The target was a tetratricopeptide repeat protein from Fusobacterium.

Target sequence: MAANYEKMGDYENAAKYYFKVITEENRRDTWIYKKAGAVFKKIGKYVEALDCYKKAKEFNGKNSSKEIDAEIAWLERKMK

Starting nanobody, numbered sequentially along the chain: QVQLVESGGGSVQAGGSLRLSCAASGSISGFEAMAWFRQAPGKGREGVAVIWGSAIYSDAVKGRFTISQDNAKNTLYLQMNSLKPEDTAMYYCAATRRFIFRRYIFKAEKYSYWGQGTQVTVSS

The two are predicted to dock like this:
């Protein structure tokens, strides 16, 4: 479970866990994409983080999230 | 289980146009990505265009090809304009329900559903 890796500060293994969950196990909800995005951002994988946050926004549908929008904007600036 | 069937291939002179269709036997609205791939003789299978939220194109076809889909008809399209002999290939429709990172959208191994292909031949 990724919560243990995150508590230990092992964000590289947390990222591998979230990668597996969202790609192989096909878990699809806003929460999992936000968590994965945050972990990928923490380890400097900004392209992957952006992909995750954009997917989280898609699952929010019409519901806006200033947090998700802010993360997307930050990542897009960083990768310039 | 969804089946994909391509149509619309054929022979055309350079500069010409073709429109490919990919009919799905079920709903396409649940796919994470739908794509066109192609394979020329003696080459590997390469990505051409993908709908992954929005349309994304390989550099080789950008500006000449347009990918689109009609969810009501469960059909993916590829409008191919300004065709070149280098576009000669077997064209395949592909899809996946699994999340895919943008850097991998042109990687054939990430796609679970495949059509049988339709041949496009462009003569000079």
């Amino acid at each position: 479970m990724a919560a243990n890796y995150e508590k230990m500060g092992d964000y590289e293994n947390a990222a591998k866990y979230y990668f597996k969950v969202i790609t192989e196990e096909n878990r699809r909800d806003t929460w999992i994409y936000k968590k994965a995005g945050a972990v990928f951002k923490k380890i400097g994988k900004y392209v992957e983080a952006l992909d995750c946050y954009k997917k989280a926004k898609e699952f929010n549908g019409k519901n806006s999230s200033k947090e998700i929008d802010a993360e997307i904007a930050w990542l897009e600036r960083k990768m310039k | 289980q969804v089946q994909l069937v391509e149509s619309g291939g054929g022979s055309v002179q350079a500069g010409g146009s073709l429109r490919l269709s990919c009919a799905a036997s079920g709903s396409i609205s649940g796919f994470e990505a739908m794509a066109w791939f192609r394979q020329a003789p003696g080459k590997g299978r390469e990505g051409v265009a993908v709908i992954w939220g929005s349309a994304i194109y390989s550099d080789a076809v950008k500006g000449r090809f347009t990918i689109s889909q009609d969810n009501a008809k469960n059909t993916l399209y590829l409008q191919m304009n300004s065709l070149k002999p280098e576009d000669t290939a077997m064209y395949y429709c592909a899809a996946t329900r699994r999340f895919i990172f943008r850097r991998y959208i042109f990687k054939a191994e990430k796609y679970s559903y495949w059509g049988q292909g339709t041949q496009v031949t462009v003569s000079s």

All structures and binding outcomes were computed predictions, and none was tested experimentally.

## Mutant 1

The nanobody mutations p.Glu32Ser/p.Arg98Gln/p.Phe99Thr were predicted to diminish binding sharply relative to the starting design. In CDR1, Glu32 had formed salt bridges with target Arg28 and Lys55. In CDR3, Arg98 had rested against target Glu24, and Phe99 against Ile22, Tyr33, Asp51 and Lys55. The mutant could not be placed reliably, and the losses of charge and aromatic surface could not be weighed separately.

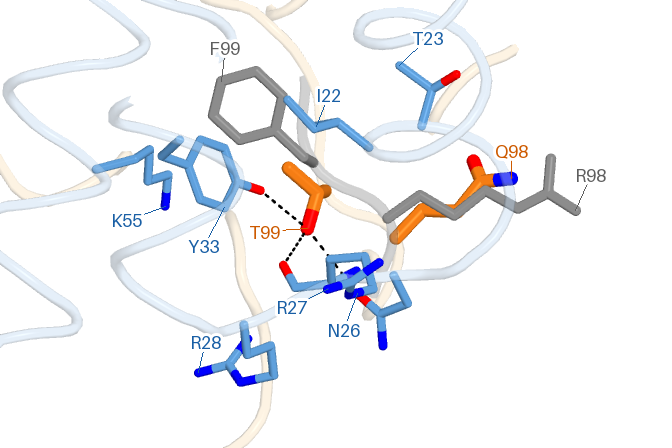
The p.Phe99Thr and p.Arg98Gln sites near target Ile22, Tyr33 and Lys55, with old side chains gray, new ones orange and target residues blue. These views use one predicted model apiece and draw its polar contacts as dashes; the text goes by what most predictions agree on, which may be fewer bonds.

## Mutant 2

The combination p.Ala33Pro/p.Ser54Asp/p.Phe101Trp scored above the starting design and became the incumbent. In CDR3, Trp101 kept the phenylalanine's packing against target Phe19, Ile22, Phe40, Glu48, Asp51 and Cys52, and hydrogen-bonded to Thr23. Asp54 in CDR2 grazed target Lys54, while Pro33 in CDR1 made no lasting contact. Nanobody Trp52 gained contact with target Lys55, and Tyr104 lost contact with target Phe19. The indole plausibly suited this largely hydrophobic patch, but its contribution was not isolated.

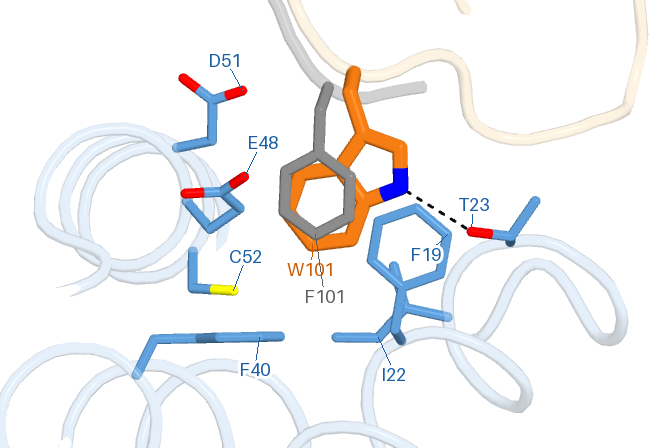
The p.Phe101Trp site among target Phe19, Ile22, Thr23, Phe40 and Cys52.

## Mutant 3

The CDR3 pair p.Phe99Ile/p.Trp101His scored far below the incumbent. No dependable binding mode emerged. Both aromatic residues had packed extensively against the target's helices, and the branched isoleucine and smaller, more polar histidine probably covered that surface less well.

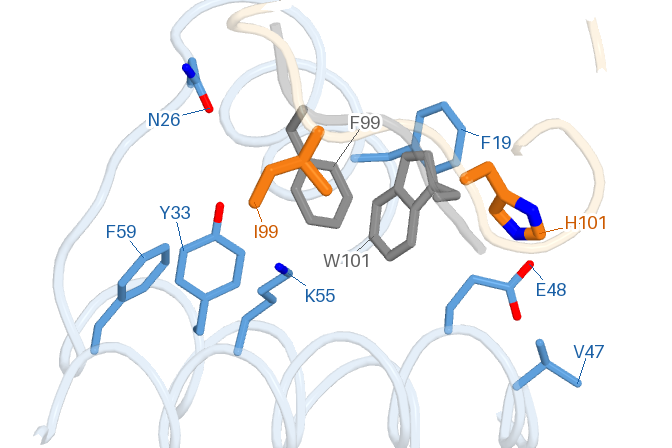
The p.Trp101His and p.Phe99Ile sites, overlaid on the incumbent's pose, near target Phe19, Tyr33, Glu48 and Lys55.

## Mutant 4

On its own, p.Lys107Leu left predicted binding essentially unchanged and was not retained. Neither side chain at this CDR3 position made steady contact with the target. A salt bridge appeared between nanobody Asp54 and target Lys54, without evident benefit.

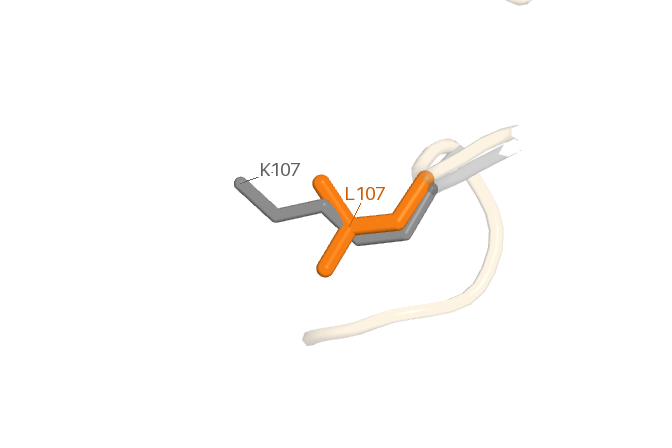
The p.Lys107Leu site, with no target residue close enough to be drawn.

## Mutant 5

A large loss of binding was predicted for p.Glu32Arg/p.Arg97Gln/p.Phe99Val. The complex could not be modelled with confidence. Arginine at position 32 put a positive charge where glutamate had paired with target Arg28 and Lys55, making repulsion plausible. However, valine also removed the Phe99 ring, and CDR3 Arg97 had made a backbone hydrogen bond to target Asn26, so the cause remained unresolved.

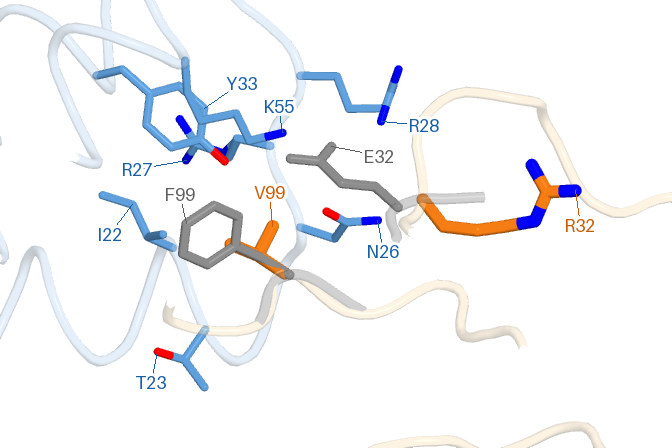
The p.Phe99Val and p.Glu32Arg sites, overlaid on the incumbent's pose, near target Ile22, Arg28, Tyr33 and Lys55.

## Mutant 6

The pair p.Glu32Asp/p.Lys107Leu was predicted to boost binding, and both mutations were carried forward. The shorter Asp32 kept the salt bridges to target Arg28 and Lys55 and now packed against Arg28, although it still lay near the like-charged Glu58. Nanobody Arg98 gained a hydrogen bond to the backbone of target Thr23, while Trp101 exchanged its hydrogen bond with Thr23 for packing. Leu107 remained out of contact and had been neutral alone, which pointed to Asp32 as the likely source of the gain.

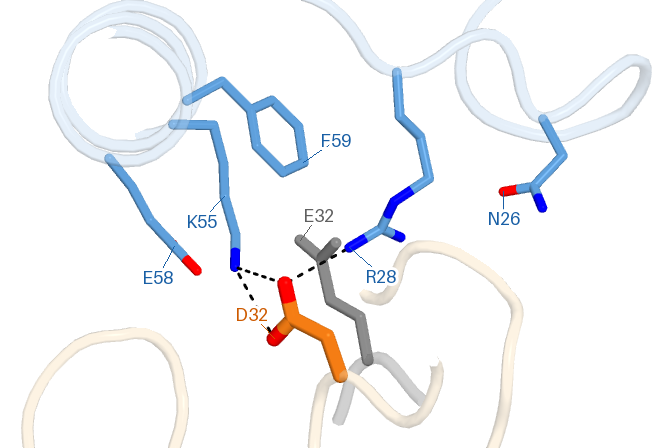
The p.Glu32Asp site beside target Arg28, Lys55 and Glu58.

## Mutant 7

Within CDR3, p.Phe99Arg/p.Arg102Lys/p.Arg103His was expected to hurt binding severely. No reliable pose was found. Arg102 had formed a salt bridge with target Asp51, and Arg103 another with Glu48, a pairing that the mostly neutral histidine would struggle to maintain. Arginine at position 99 also brought a positive charge toward target Ile22 and Lys55. Any of these changes could have contributed.

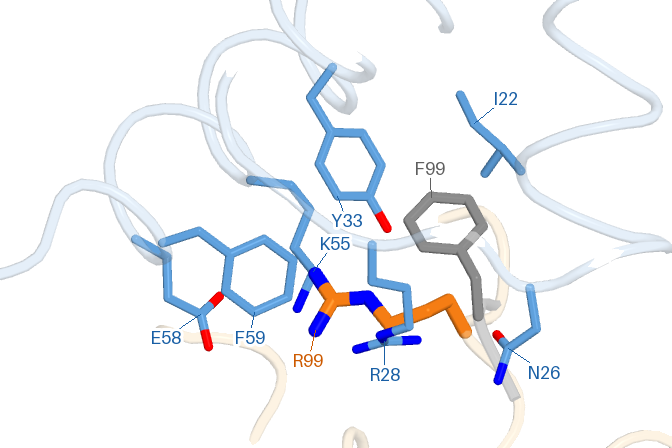
The p.Phe99Arg site, overlaid on the incumbent's pose, near target Ile22, Tyr33 and Lys55.

## Mutant 8

The single mutation p.Arg102Phe scored well below the incumbent, by a wide margin. Phe102 preserved the backbone hydrogen bond to target Asp51 but lost the arginine's salt bridge and packing with that residue. Removing a positive charge near target Lys54 did not compensate, suggesting that this charged surface suited arginine better than a nonpolar ring.

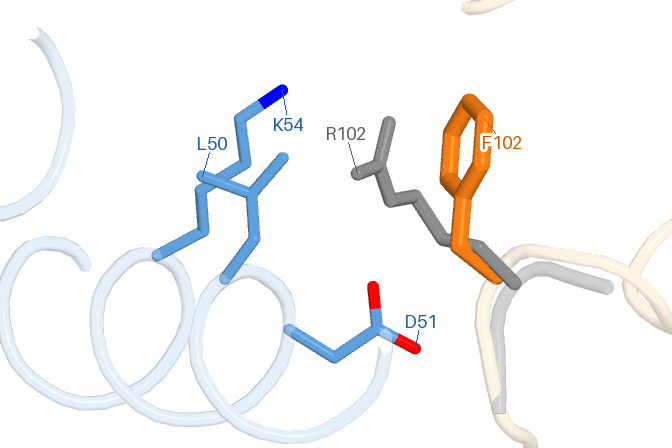
The p.Arg102Phe site beside target Leu50, Asp51 and Lys54.

## Mutant 9

Predicted binding fell steeply with p.Asp32Ser/p.Phe99Tyr/p.Arg103Tyr. The mutant had no well-defined position on the target. It lacked the charges that had paired with target Arg28, Lys55 and Glu48, and it added a hydroxyl to the ring at position 99, so several explanations were possible.

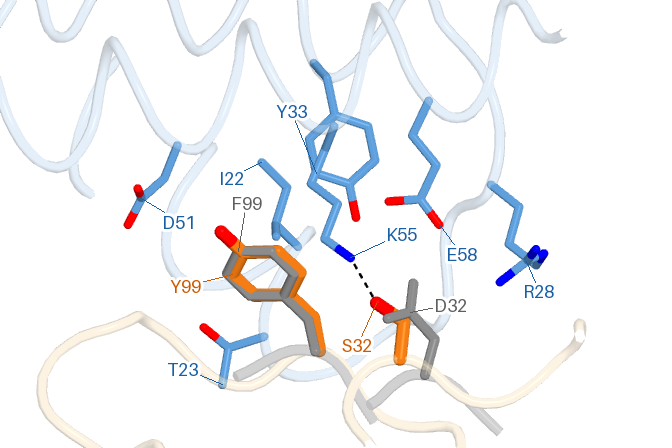
The p.Phe99Tyr and p.Asp32Ser sites near target Ile22, Arg28, Tyr33 and Lys55.

## Mutant 10

Tested alone, p.Phe99Tyr was predicted to diminish binding greatly. Phe99 had packed against target Ile22, Tyr33 and Lys55, with a backbone hydrogen bond to Asn26, whereas the tyrosine mutant gave no trustworthy pose. The site may have lacked room or a polar partner for the hydroxyl. This mutation could by itself have accounted for the result of mutant 9.

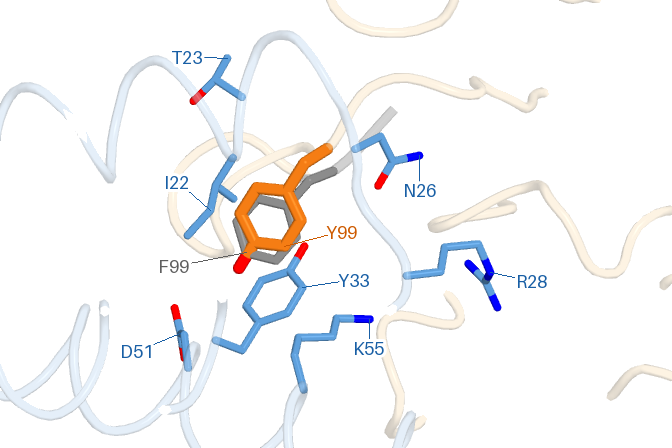
The p.Phe99Tyr site among target Ile22, Asn26, Tyr33 and Lys55.

## Mutant 11

The pair p.Gly53Tyr/p.Arg103Asn scored far below the incumbent. Its placement was uncertain. Gly53 in CDR2 had only brushed target Lys55 and Glu58, and a bulky ring there might have crowded the helix. Asparagine at position 103 also removed the charge that had paired with target Glu48. The two effects were not separated.

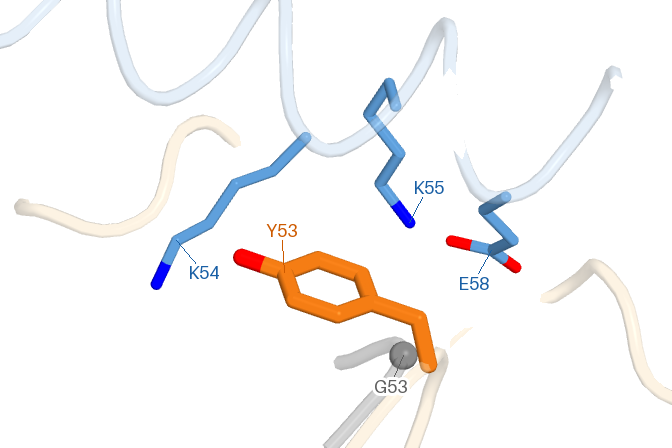
The p.Gly53Tyr site, overlaid on the incumbent's pose, near target Lys54, Lys55 and Glu58.

## Mutant 12

In CDR2, p.Ala55Val was expected to help binding and yielded the new incumbent. Neither alanine nor valine made steady contact with the target. The neighboring Asp54 gained a salt bridge with target Lys54, while nanobody Arg102 lost its packing against Asp51. Valine may have influenced the loop's shape, but the same bridge had brought no gain in mutant 4, so the contacts did not fully explain the result.

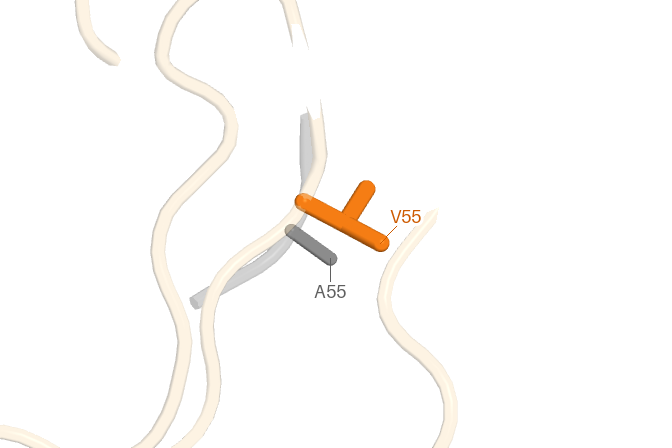
The p.Ala55Val site, with no target residue near enough to be shown.

## Mutant 13

The reversion p.Asp32Glu was expected to hurt binding substantially. In the incumbent, Asp32 paired with target Lys55, whereas the longer glutamate paired with Arg28 instead. Nanobody Phe99 lost its backbone hydrogen bond to target Asn26, and Trp101 its packing against Thr23. Together with mutant 6, this suggested that the shorter acid allowed CDR3 to sit more favorably.

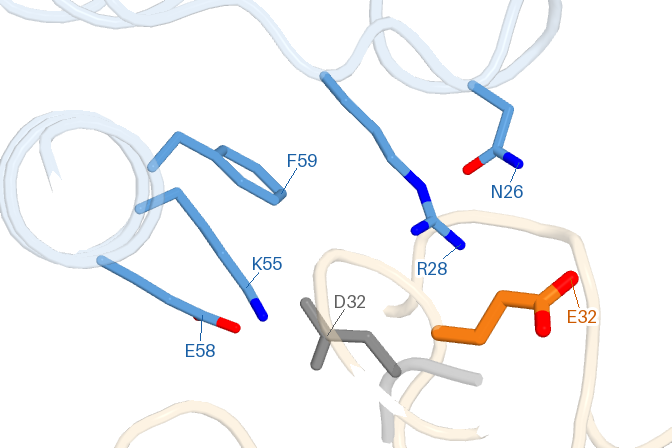
The p.Asp32Glu site near target Arg28, Lys55 and Glu58.

## Mutant 14

With p.Asp54Ser/p.Arg98Leu/p.Phe99Gly, the design scored far below the incumbent. No convincing complex was obtained. The mutations removed the side chains that had paired with target Lys54, hydrogen-bonded to the Thr23 backbone and packed against Ile22, Tyr33 and Lys55. Glycine might also have loosened CDR3, although no individual effect was established.

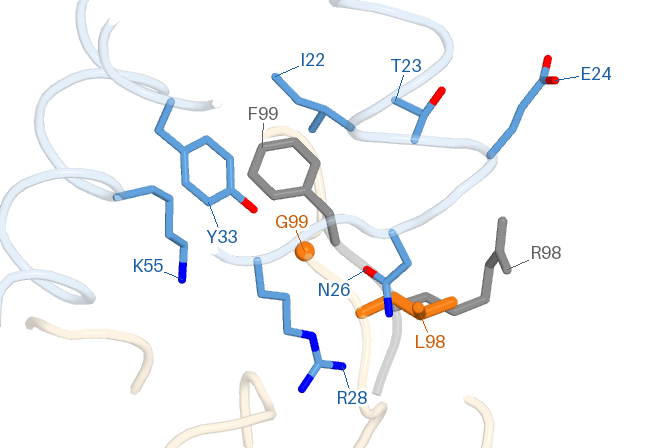
The p.Arg98Leu and p.Phe99Gly sites, overlaid on the incumbent's pose, near target Ile22, Thr23, Tyr33 and Lys55.

## Mutant 15

The mutations p.Gly30Phe/p.Arg102Tyr were predicted to diminish binding markedly. The binding mode was unresolved. Gly30 in CDR1 had made no stable contact, while Arg102 had formed a backbone hydrogen bond to target Asp51. The result resembled that of the aromatic replacement in mutant 8, but Arg102 no longer showed a salt bridge in this incumbent, and Phe30 might also have disturbed its own loop.

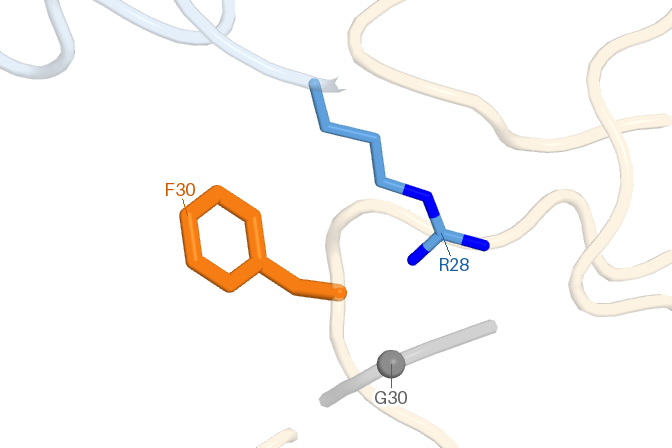
The p.Gly30Phe site, overlaid on the incumbent's pose, near target Arg28.

## Mutant 16

In CDR2, p.Trp52Tyr scored much lower than the incumbent. Trp52 had lain across target Asp51, Lys54 and Lys55, but tyrosine reached only Lys55. Nanobody Phe99 lost its backbone hydrogen bond to target Asn26, and new contacts from Trp101 and Arg102 did not offset the losses. The broader indole probably covered the aliphatic parts of these charged side chains better.

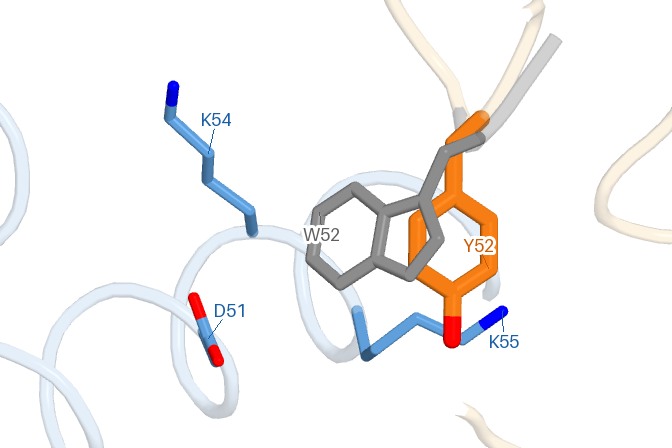
The p.Trp52Tyr site beside target Asp51, Lys54 and Lys55.

## Mutant 17

The combination p.Asp54Gln/p.Arg98Lys/p.Phe99Met was expected to hurt binding considerably. Gln54 replaced the salt bridge to target Lys54 with a hydrogen bond. Lys98 lost the hydrogen bond to the Thr23 backbone and only skimmed Asn26 and Arg28. Met99 still packed against target Ile22 and Lys55 but lost Tyr33 and the backbone bond to Asn26. These modest chemical changes together appeared to erode the interface.

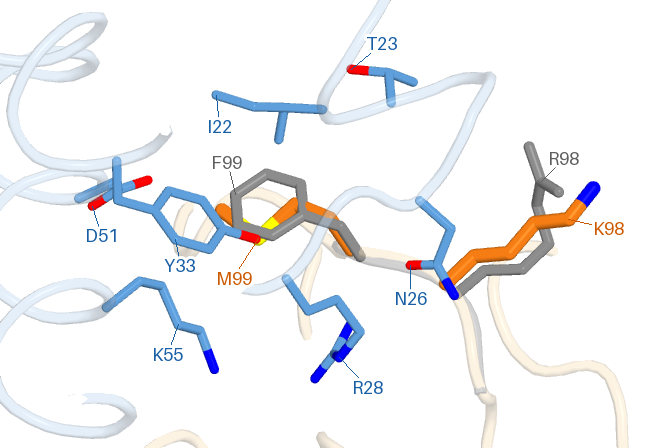
The p.Phe99Met and p.Arg98Lys sites near target Ile22, Thr23, Asn26, Tyr33 and Lys55.

## Best design and target preferences

Mutant 12 was the best design, carrying p.Glu32Asp/p.Ala33Pro/p.Ser54Asp/p.Ala55Val/p.Phe101Trp/p.Lys107Leu. It scored far above the starting nanobody, and its predicted interface was of moderate confidence.

Final sequence: QVQLVESGGGSVQAGGSLRLSCAASGSISGFDPMAWFRQAPGKGREGVAVIWGDVIYSDAVKGRFTISQDNAKNTLYLQMNSLKPEDTAMYYCAATRRFIWRRYIFLAEKYSYWGQGTQVTVSS

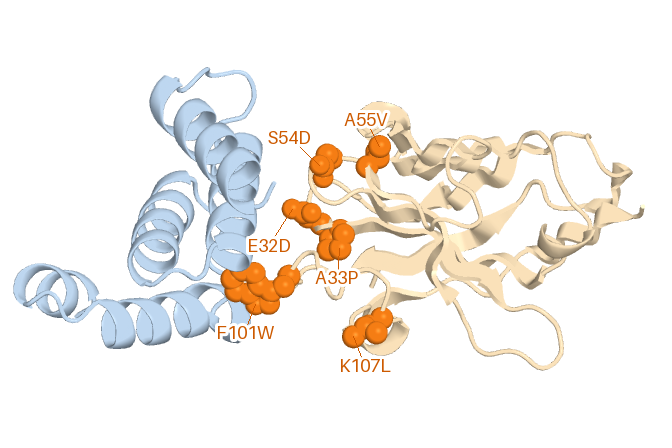
The final complex, with the target pale blue, the nanobody pale orange and side chains that differ from the start as orange spheres.

The predictions favored an aromatic core on the nanobody: Phe99 against target Ile22, Tyr33 and Lys55; Trp101 against Phe19, Thr23, Phe40, Glu48, Asp51 and Cys52; and Trp52 across Asp51, Lys54 and Lys55. Around it, they favored a short acid at position 32 facing target Lys55, arginine at 102 beside Asp51, and valine at 55, which apparently acted indirectly. Nanobody Asp54 paired with target Lys54, and Arg97 and Arg98 hydrogen-bonded to Asn26 and Thr23, but these positions, like 101 and 103, were varied only in combination.

The predictions disfavored every mutant that replaced Phe99, even with tyrosine alone. They also argued against a smaller ring at 52, a longer acid at 32 and an aromatic residue at 102.